Q: The target is the Arabidopsis thaliana protein NPY3, of the phototropic-responsive NPH3 family: DWWVEDLAELSIDLFKRVVSTIRRKGGVLPEVIGEALEVYAAKRIPGFMIQNDDNDDEEDVMEQRSLLETLVSMLPSEKQSVSCGFLIKLLKSSVSFECGEEERKELSRRIGEKLEEANVGDLLIRAPEGGETVYDIDIVETLIDEFVTQTEKRDELDCSDDINDSSKANVAKLIDGYLAEISRIETNLSTTKFITIAEKVSTFPRQSHDGVYRAIDMFLKQHPGITKSEKKSSSKLMDCRKLSPEACAHAVQNERLPLRVVVQILFFEQVR

The starting binder is a nanobody: QVQLQESGGGLVQPGSSLRLSCAASGFTFDNYDMNWVRQAPGKGPEWVSSISSSGYSTYYATSVKGRFSISRDNPSKTLYLQMNSLRPEDSAVYYCAAQWGYEDSEYQYRGQGTQVTVSS

Structure prediction before any mutation:
């Protein structure tokens, strides 16, 4: 650990050479290499701990881009070597400094391996300038796709179903929360985009559909101009039978929901 | 049974800081936006601050913006209010309140409150 702090004092070229030499010799766990990278990034990238979009010097951006791309190239391949939080900070920085596609794809792949460890705030990544939305929604779709792809591979290998189900449940909860938060923030979020993201995790286990309901309700509240057809399509994302009593109590008084949905909720409450 | 238990209030001098906590149980904390509401003697309730269910979006009344900071820890089911640069007009009973829908006019759950008194 102490030599990790000393390495953070080096220029990026020396840091890379020293770390590469340590890796070639062996005897150092990948987790220690990951720690070295994280300490280096925290010290040498301004604003790494909190995404900072006040870069205004083109030379500074180029220097930070090059440094960041070098750090990404040095990530150990072992899953446990780096945390999801660190990877997401690298991804946020890579967006801010306009890193190349290869680096962003590798970060996305690695985050997908560990997506269940993320928080909603981690997924709120600033969009490039000139976009319709404040936050980059497409990058989140990519992260979900990576998780789904990797989960499907684990299912094919007949890995432990309990671990996969727990991972899927955590991601479903994460994405339900993300959809609620992004709906609160983005007035330009399309119904198609909302539904597309929700459907990627629709088959994942959930203790209830309360989170899905909250996401739908927030979307409807913040997008009053959507059509009746769009309201219907969005409302189909939830299974009314899987709502908790507290969610049902809220939903039956909710004028934003299609009347048909409210009637279904009332019917299922009576039959129960 | 639903419980919201506030703590951390007290008697302090102007300029001091206090941190309020609200421990929640009996409901799915992560599904609710959380609020701090205060009530001074002889006055109606005054909204102070809100935080989204995820913790990402925070909102403040103009009278406290820049001095107060709301946060939540969903794993421990706890809501916080960090109050800095306290003034005599901040004296009130502070309640935490849970709210299912954004901009709903009613809180689904409210705690008993904790007294904050700022005087020299």
């Amino acid at each position: 650990d102490w030599w990790v702090e000393d390495l953070a004092e080096l220029s990026i070229d020396l840091f890379k050479r020293v770390v590469s030499t340590i890796r070639r010799k062996g005897g150092v766990l990948p987790e220690v290499i990951g720690e070295a990278l994280e300490v280096y990034a925290a010290k040498r990238i301004p604003g790494f701990m909190i995404q900072n979009d006040d870069n205004d010097d083109e030379e500074d951006v180029m220097e930070q881009r090059s440094l960041l791309e070098t750090l990404v190239s040095m990530l150990p391949s072992e899953k446990q070597s780096v945390s999801c939080g660190f990877l997401i900070k690298l991804l946020k920085s890579s967006v801010s400094f306009e890193c190349g596609e290869e680096e962003r794809k590798e970060l996305s792949r690695r985050i997908g391996e560990k997506l269940e460890e993320a928080n909603v705030g981690d997924l709120l990544i600033r969009a490039p300038e000139g976009g319709e939305t404040v936050y980059d929604i497409d990058i989140v779709e990519t992260l979900i796709d990576e998780f789904v792809t990797q989960t499907e591979k684990r299912d094919e290998l007949d890995c432990s179903d309990d671990i996969n189900d727990s991972s899927k449940a955590n991601v479903a909860k994460l994405i339900d929360g993300y959809l609620a938060e992004i709906s609160r923030i983005e007035t330009n979020l399309s119904t198609t985009k909302f539904i597309t993201i929700a459907e990627k995790v629709s088959t994942f286990p959930r203790q209830s559909h309360d989170g899905v309901y909250r996401a739908i309700d927030m979307f409807l509240k913040q997008h009053p101009g959507i059509t009746k057809s769009e309201k219907k399509s969005s409302s189909k994302l939830m299974d009314c039978r899987k709502l908790s009593p507290e969610a049902c109590a809220h939903a039956v008084q909710n004028e934003r929901l299609p009347l048909r949905v409210v009637v279904q909720i009332l019917f299922f409450e009576q039959v129960r | 049974q639903v419980q919201l238990q506030e703590s951390g209030g007290g008697l302090v001098q102007p300029g001091s800081s206090l941190r309020l906590s609200c421990a929640a149980s009996g409901f799915t904390f992560d599904n609710y936006d959380m609020n701090w509401v205060r009530q001074a003697p002889g006055k109606g309730p005054e909204w102070v601050s809100s935080i989204s269910s995820s913790g990402y979006s925070t909102y403040y009344a103009t009278s406290v913006k820049g001095r107060f900071s709301i946060s939540r820890d969903n794993p421990s089911k706890t809501l916080y209010l960090q109050m800095n640069s306290l003034r005599p007009e901040d004296s009130a009973v502070y309640y935490c309140a849970a709210q299912w829908g954004y901009e709903d006019s009613e809180y689904q759950y409210r705690g008993q409150g904790t007294q904050v008194t700022v005087s020299s």

How does it sit on the target?

A: The structures and binding effects described here are all computed, not measured. Numbering is sequential along each chain rather than by an antibody scheme.

The nanobody covers a mostly helical surface. In CDR1, D30 forms a salt bridge with target K173, and D33 with target R184 and R214. The CDR2 serines S52, S54 and S57 hydrogen-bond to target E181, while Y56 rests against target L124, Y135 and I185. In CDR3, W100 lies among target D210, Y213, R214, A247 and H250, and Y102 reaches target M218 and K221.

Q: What does P88A do?

A: Predicted affinity is about the same. Neither proline nor alanine engages the target from this framework position, and the starting design remains the parent sequence.

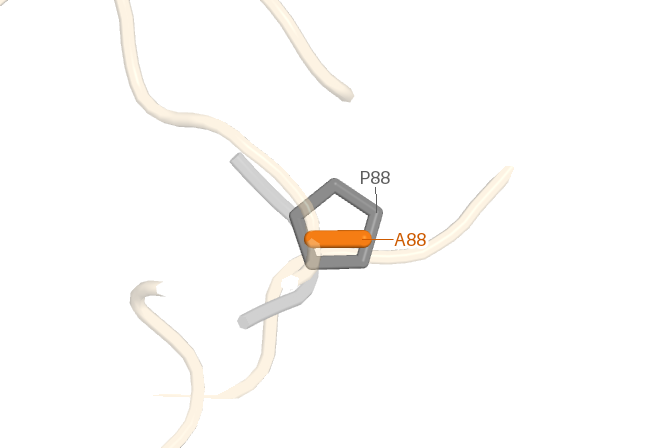
P88A is shown with the old side chain gray and the new one orange; target residues, blue in close-ups, are too distant to appear. These views use one predicted model apiece and draw its polar contacts as dashes; only those that persist from model to model count as bonds in the text.

Q: And N31K?

A: This variant is predicted to bind far more weakly and is dropped. The CDR1 residue keeps its backbone hydrogen bond to target R214, but lysine leans on target D210 instead of R214. Binder Y56 also loses its contacts with target L124, Y135 and E181. A long, positive side chain beside an arginine may unsettle the fit.

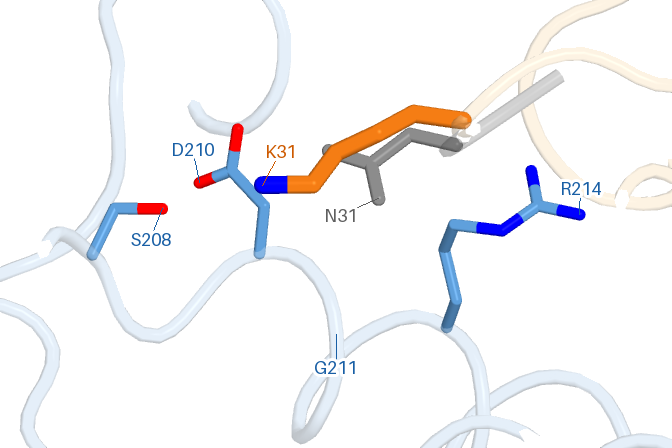
N31K is shown with target S208, D210, G211 and R214.

Q: What about S91T+W100F?

A: The predicted effect is neutral, so the parent sequence stays. Framework position 91 makes no lasting contact. F100 touches the same target residues as tryptophan, suggesting that a smaller aromatic ring is enough there.

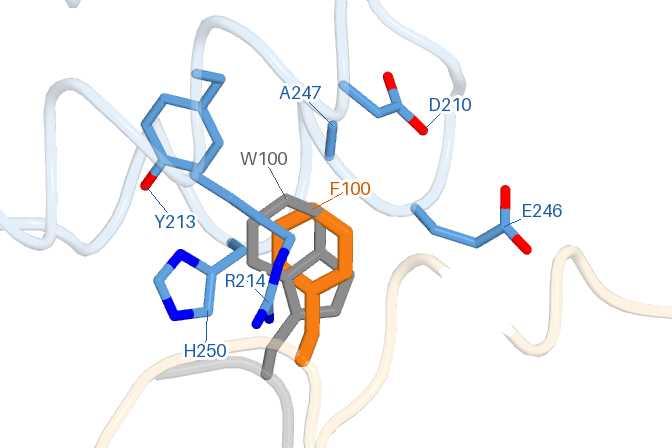
W100F is shown among target D210, Y213, R214, E246, A247 and H250.

Q: How does N35H fare?

A: It is expected to bind about as well as the parent sequence and is not kept. Neither side chain at this CDR1 position holds on to the target, and the contact shifts elsewhere bring no evident benefit.

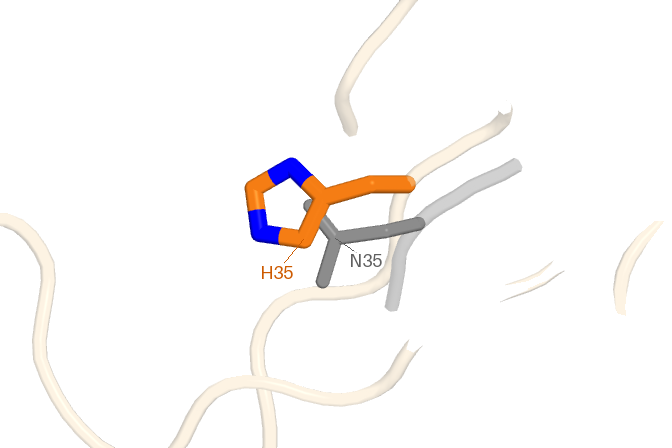
N35H is shown with no target residue near enough to draw.

Q: What happens with Y56W?

A: Predicted affinity is higher, and this variant becomes the parent sequence. Tryptophan preserves the CDR2 contacts with target L124, Y135 and E181, including the hydrogen bond to Y135, and trades target I185 for G121. Binder S52 also settles against target R184. The broader ring may cover this partly hydrophobic patch better in this sequence context.

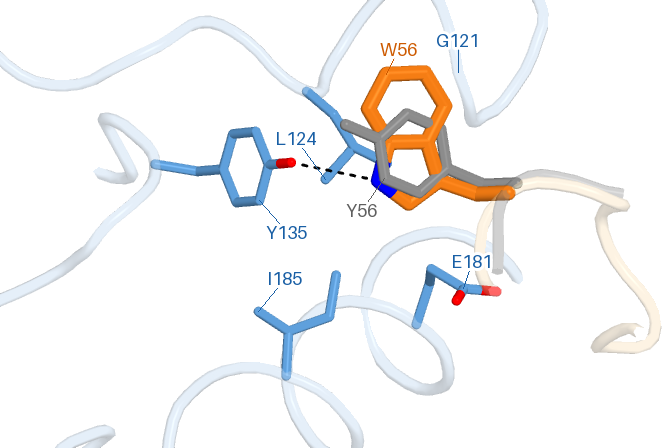
Y56W is shown beside target G121, L124, Y135, E181 and I185.

Q: And Y32H+G101D?

A: Predicted binding hardly changes, and neither edit is kept. In CDR1, histidine hydrogen-bonds to target E246 just as tyrosine does. In CDR3, glycine only grazes target R214, whereas aspartate forms salt bridges with target K221 and R256. It also lies near target D217, so repulsion may cancel the attraction.

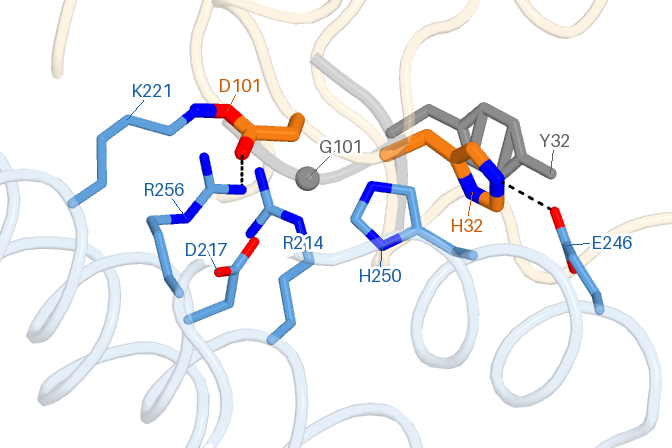
Y32H+G101D is shown with target R214, D217, K221, E246, H250 and R256.

Q: What does N35H+W56Y+D104P give?

A: Predicted affinity stays level, leaving the parent sequence in place. The restored Y56 regains target I185 and hydrogen-bonds to target Y135 without resting against it. H35 again has no stable contact. In CDR3, D104 has lost its initial hydrogen bond to target H250 in this parent sequence, and proline merely brushes target R256.

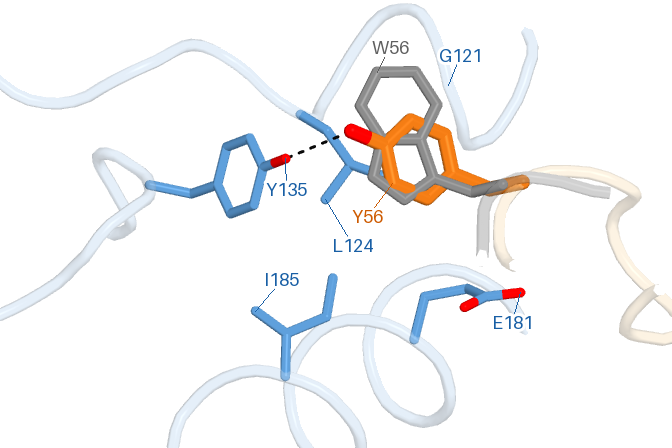
W56Y is shown with target G121, L124, Y135, E181 and I185.

Q: What about W56Y+D104P+E106Y?

A: This variant is expected to be a stronger binder, and all three edits enter the parent sequence. Y56 touches everything tryptophan does, plus target I185. Binder Y102 gains packing and a hydrogen bond at target R214, though it does so in the previous variant too.

Positions 104 and 106 in CDR3 have no persistent contact before or after, so the contacts do not clearly explain the gain. Comparison with the previous variant hints at E106Y, but the two also differ at position 35.

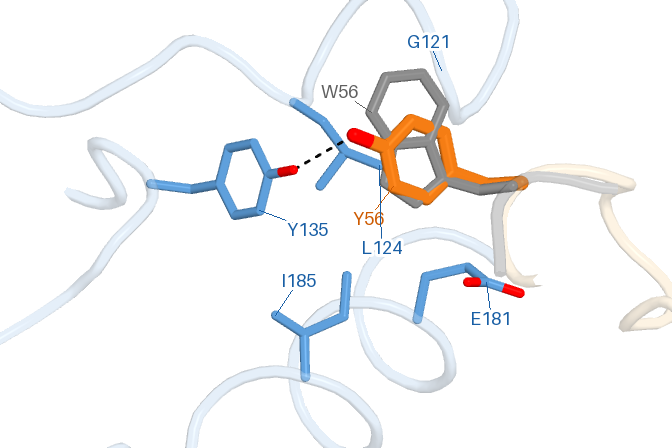
W56Y is shown against target G121, L124, Y135, E181 and I185.

Q: How does T28E+G101L+Y106E do?

A: The predicted effect is strongly negative, and the variant is discarded. Position 28 in CDR1 and position 106 stay out of contact. Leucine presses against target R214 and D217 where glycine takes up little room, and neighbouring binder Y102 loses its hydrogen bond to the R214 backbone. Crowding, lost loop flexibility or added negative charge could each contribute.

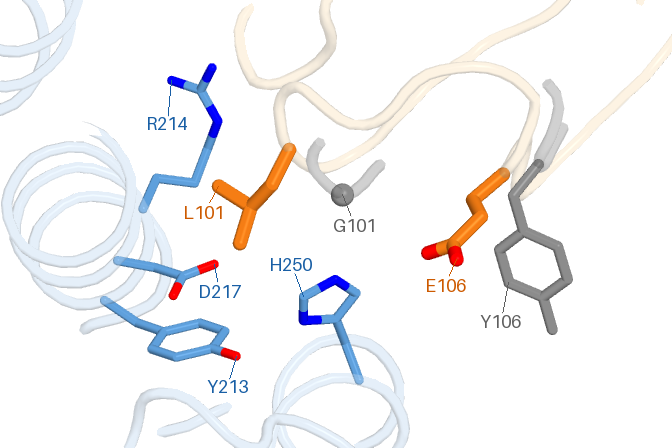
G101L+Y106E is shown with target Y213, R214, D217 and H250.

Q: And S57T+Y106E?

A: Predicted affinity is much lower, so the parent sequence stands. Threonine retains serine's hydrogen bond to target E181 and adds contact with target R184. However, binder Y56 slips off target E181 and I185, and Y102 again loses its bond to the target backbone. The extra methyl group may crowd CDR2. Y106E, though still out of contact, is shared with the previous variant and is also a suspect.

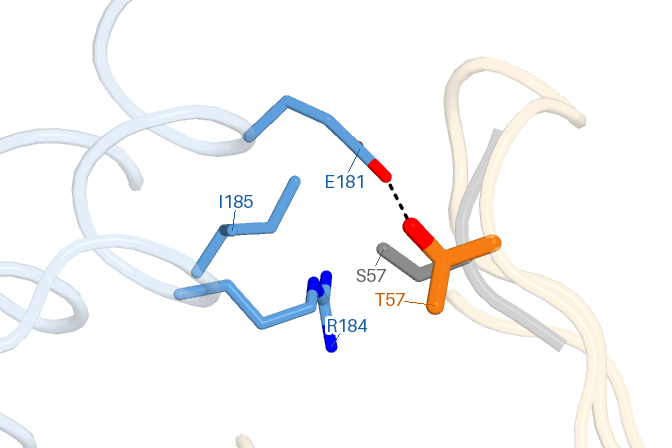
S57T is shown beside target E181, R184 and I185.

Q: What comes of S53G+Y56W+W100F?

A: It is predicted to bind about as tightly as the parent sequence, which is retained. Serine and glycine at CDR2 position 53 both just skim target R214. W56 gives up target I185 and the hydrogen bond to target Y135, while F100 keeps tryptophan's contacts except target E246. Tryptophan at 56 brings no evident advantage in this combination.

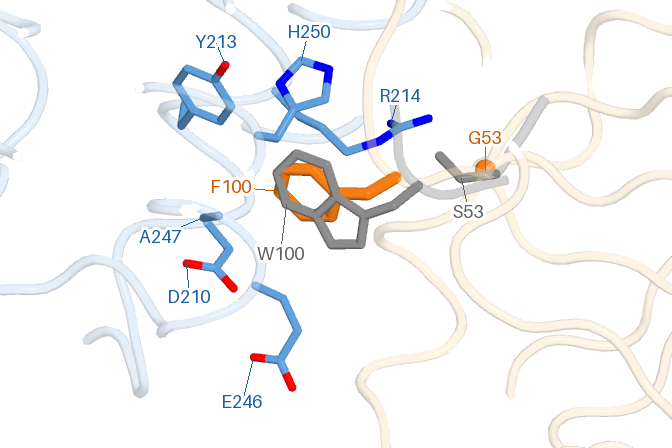
S53G+W100F is shown with target D210, Y213, R214, E246, A247 and H250.

Q: What about V37F+W100F?

A: There is no appreciable predicted effect, and the edits are not carried forward. Framework position 37 does not engage the target with either side chain, and F100 again lets go of target E246. Binder Y106 now meets target H250, and Y109 hydrogen-bonds to target E246.

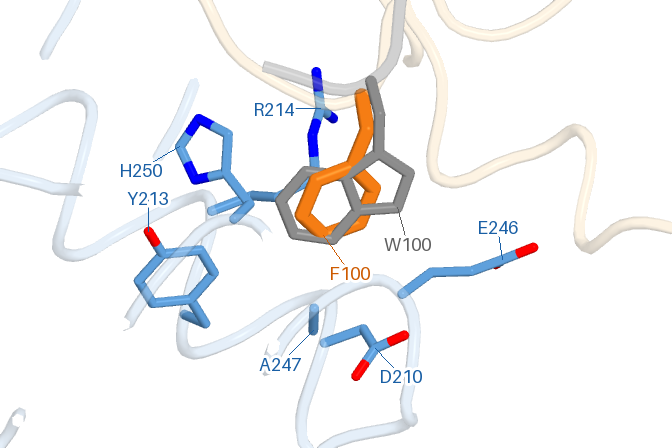
W100F is shown near target D210, Y213, R214, E246, A247 and H250.

Q: And E6A+S53Q+W100F?

A: Predicted affinity is essentially unchanged, as is the parent sequence. Framework position 6 has no target partner, and F100 sits as before. Glutamine at 53 turns a glancing contact with target R214 into a hydrogen bond, a reminder that an added bond need not improve a design.

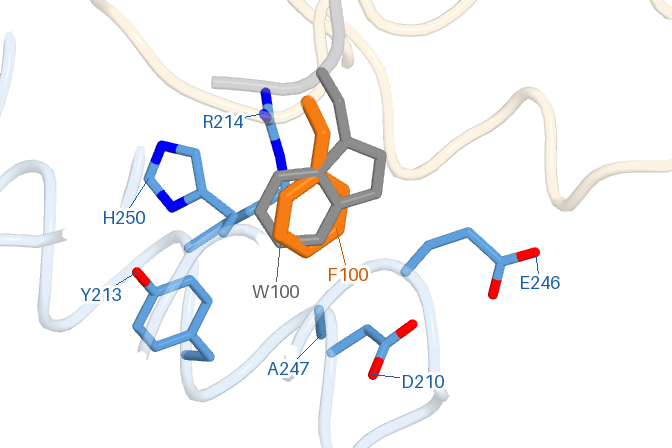
W100F is shown alongside target D210, Y213, R214, E246, A247 and H250.

Q: What does P75S+W100F do?

A: The predicted effect is slightly positive, and both edits are kept. Framework position 75 is out of contact either way, and F100 holds tryptophan's contacts apart from target E246. The contacts do not explain this small gain, and neither edit appears alone in any variant.

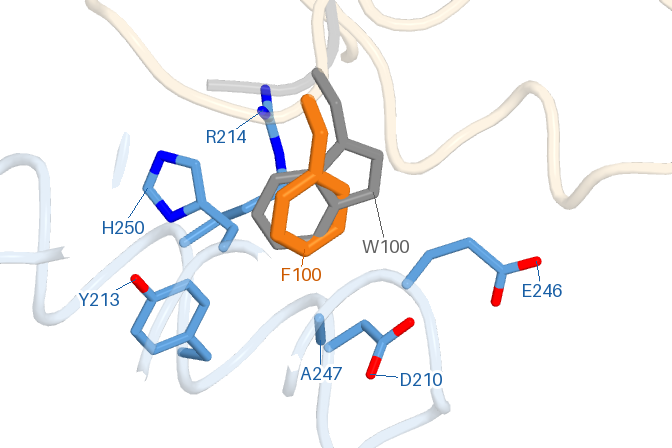
W100F is shown with target D210, Y213, R214, E246, A247 and H250.

Q: Which design is best overall?

A: The one carrying P75S+W100F+D104P+E106Y, which is predicted to bind far more tightly than the starting design, with a confidently modelled interface: QVQLQESGGGLVQPGSSLRLSCAASGFTFDNYDMNWVRQAPGKGPEWVSSISSSGYSTYYATSVKGRFSISRDNSSKTLYLQMNSLRPEDSAVYYCAAQFGYEPSYYQYRGQGTQVTVSS

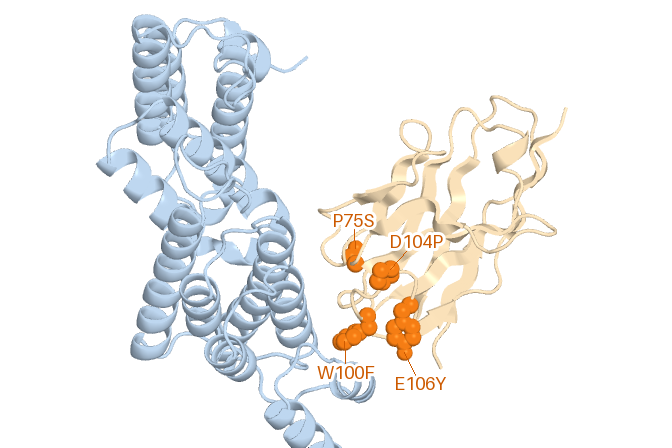
The final complex is shown with the target pale blue, the binder pale orange and side chains that differ from the start as orange spheres.

Q: What does this target want from a binder?

A: The predictions favor acidic residues at binder positions 30 and 33, facing target K173, R184 and R214, and small hydrogen-bonding side chains at 52, 54 and 57 around target E181. Most of that rests on modelled contacts rather than edits. Aromatic rings supply the packing: tyrosine or tryptophan at 56, phenylalanine or tryptophan at 100, and tyrosine at 102 along target R214, D217, M218 and K221. P104 and Y106 accompany the best predictions without steady contacts in the final design.

The clearest thing to avoid is lysine at 31. Glutamate at 106 with T57, or with E28 and L101, is also predicted to weaken binding greatly, though the blame cannot be assigned to a single edit.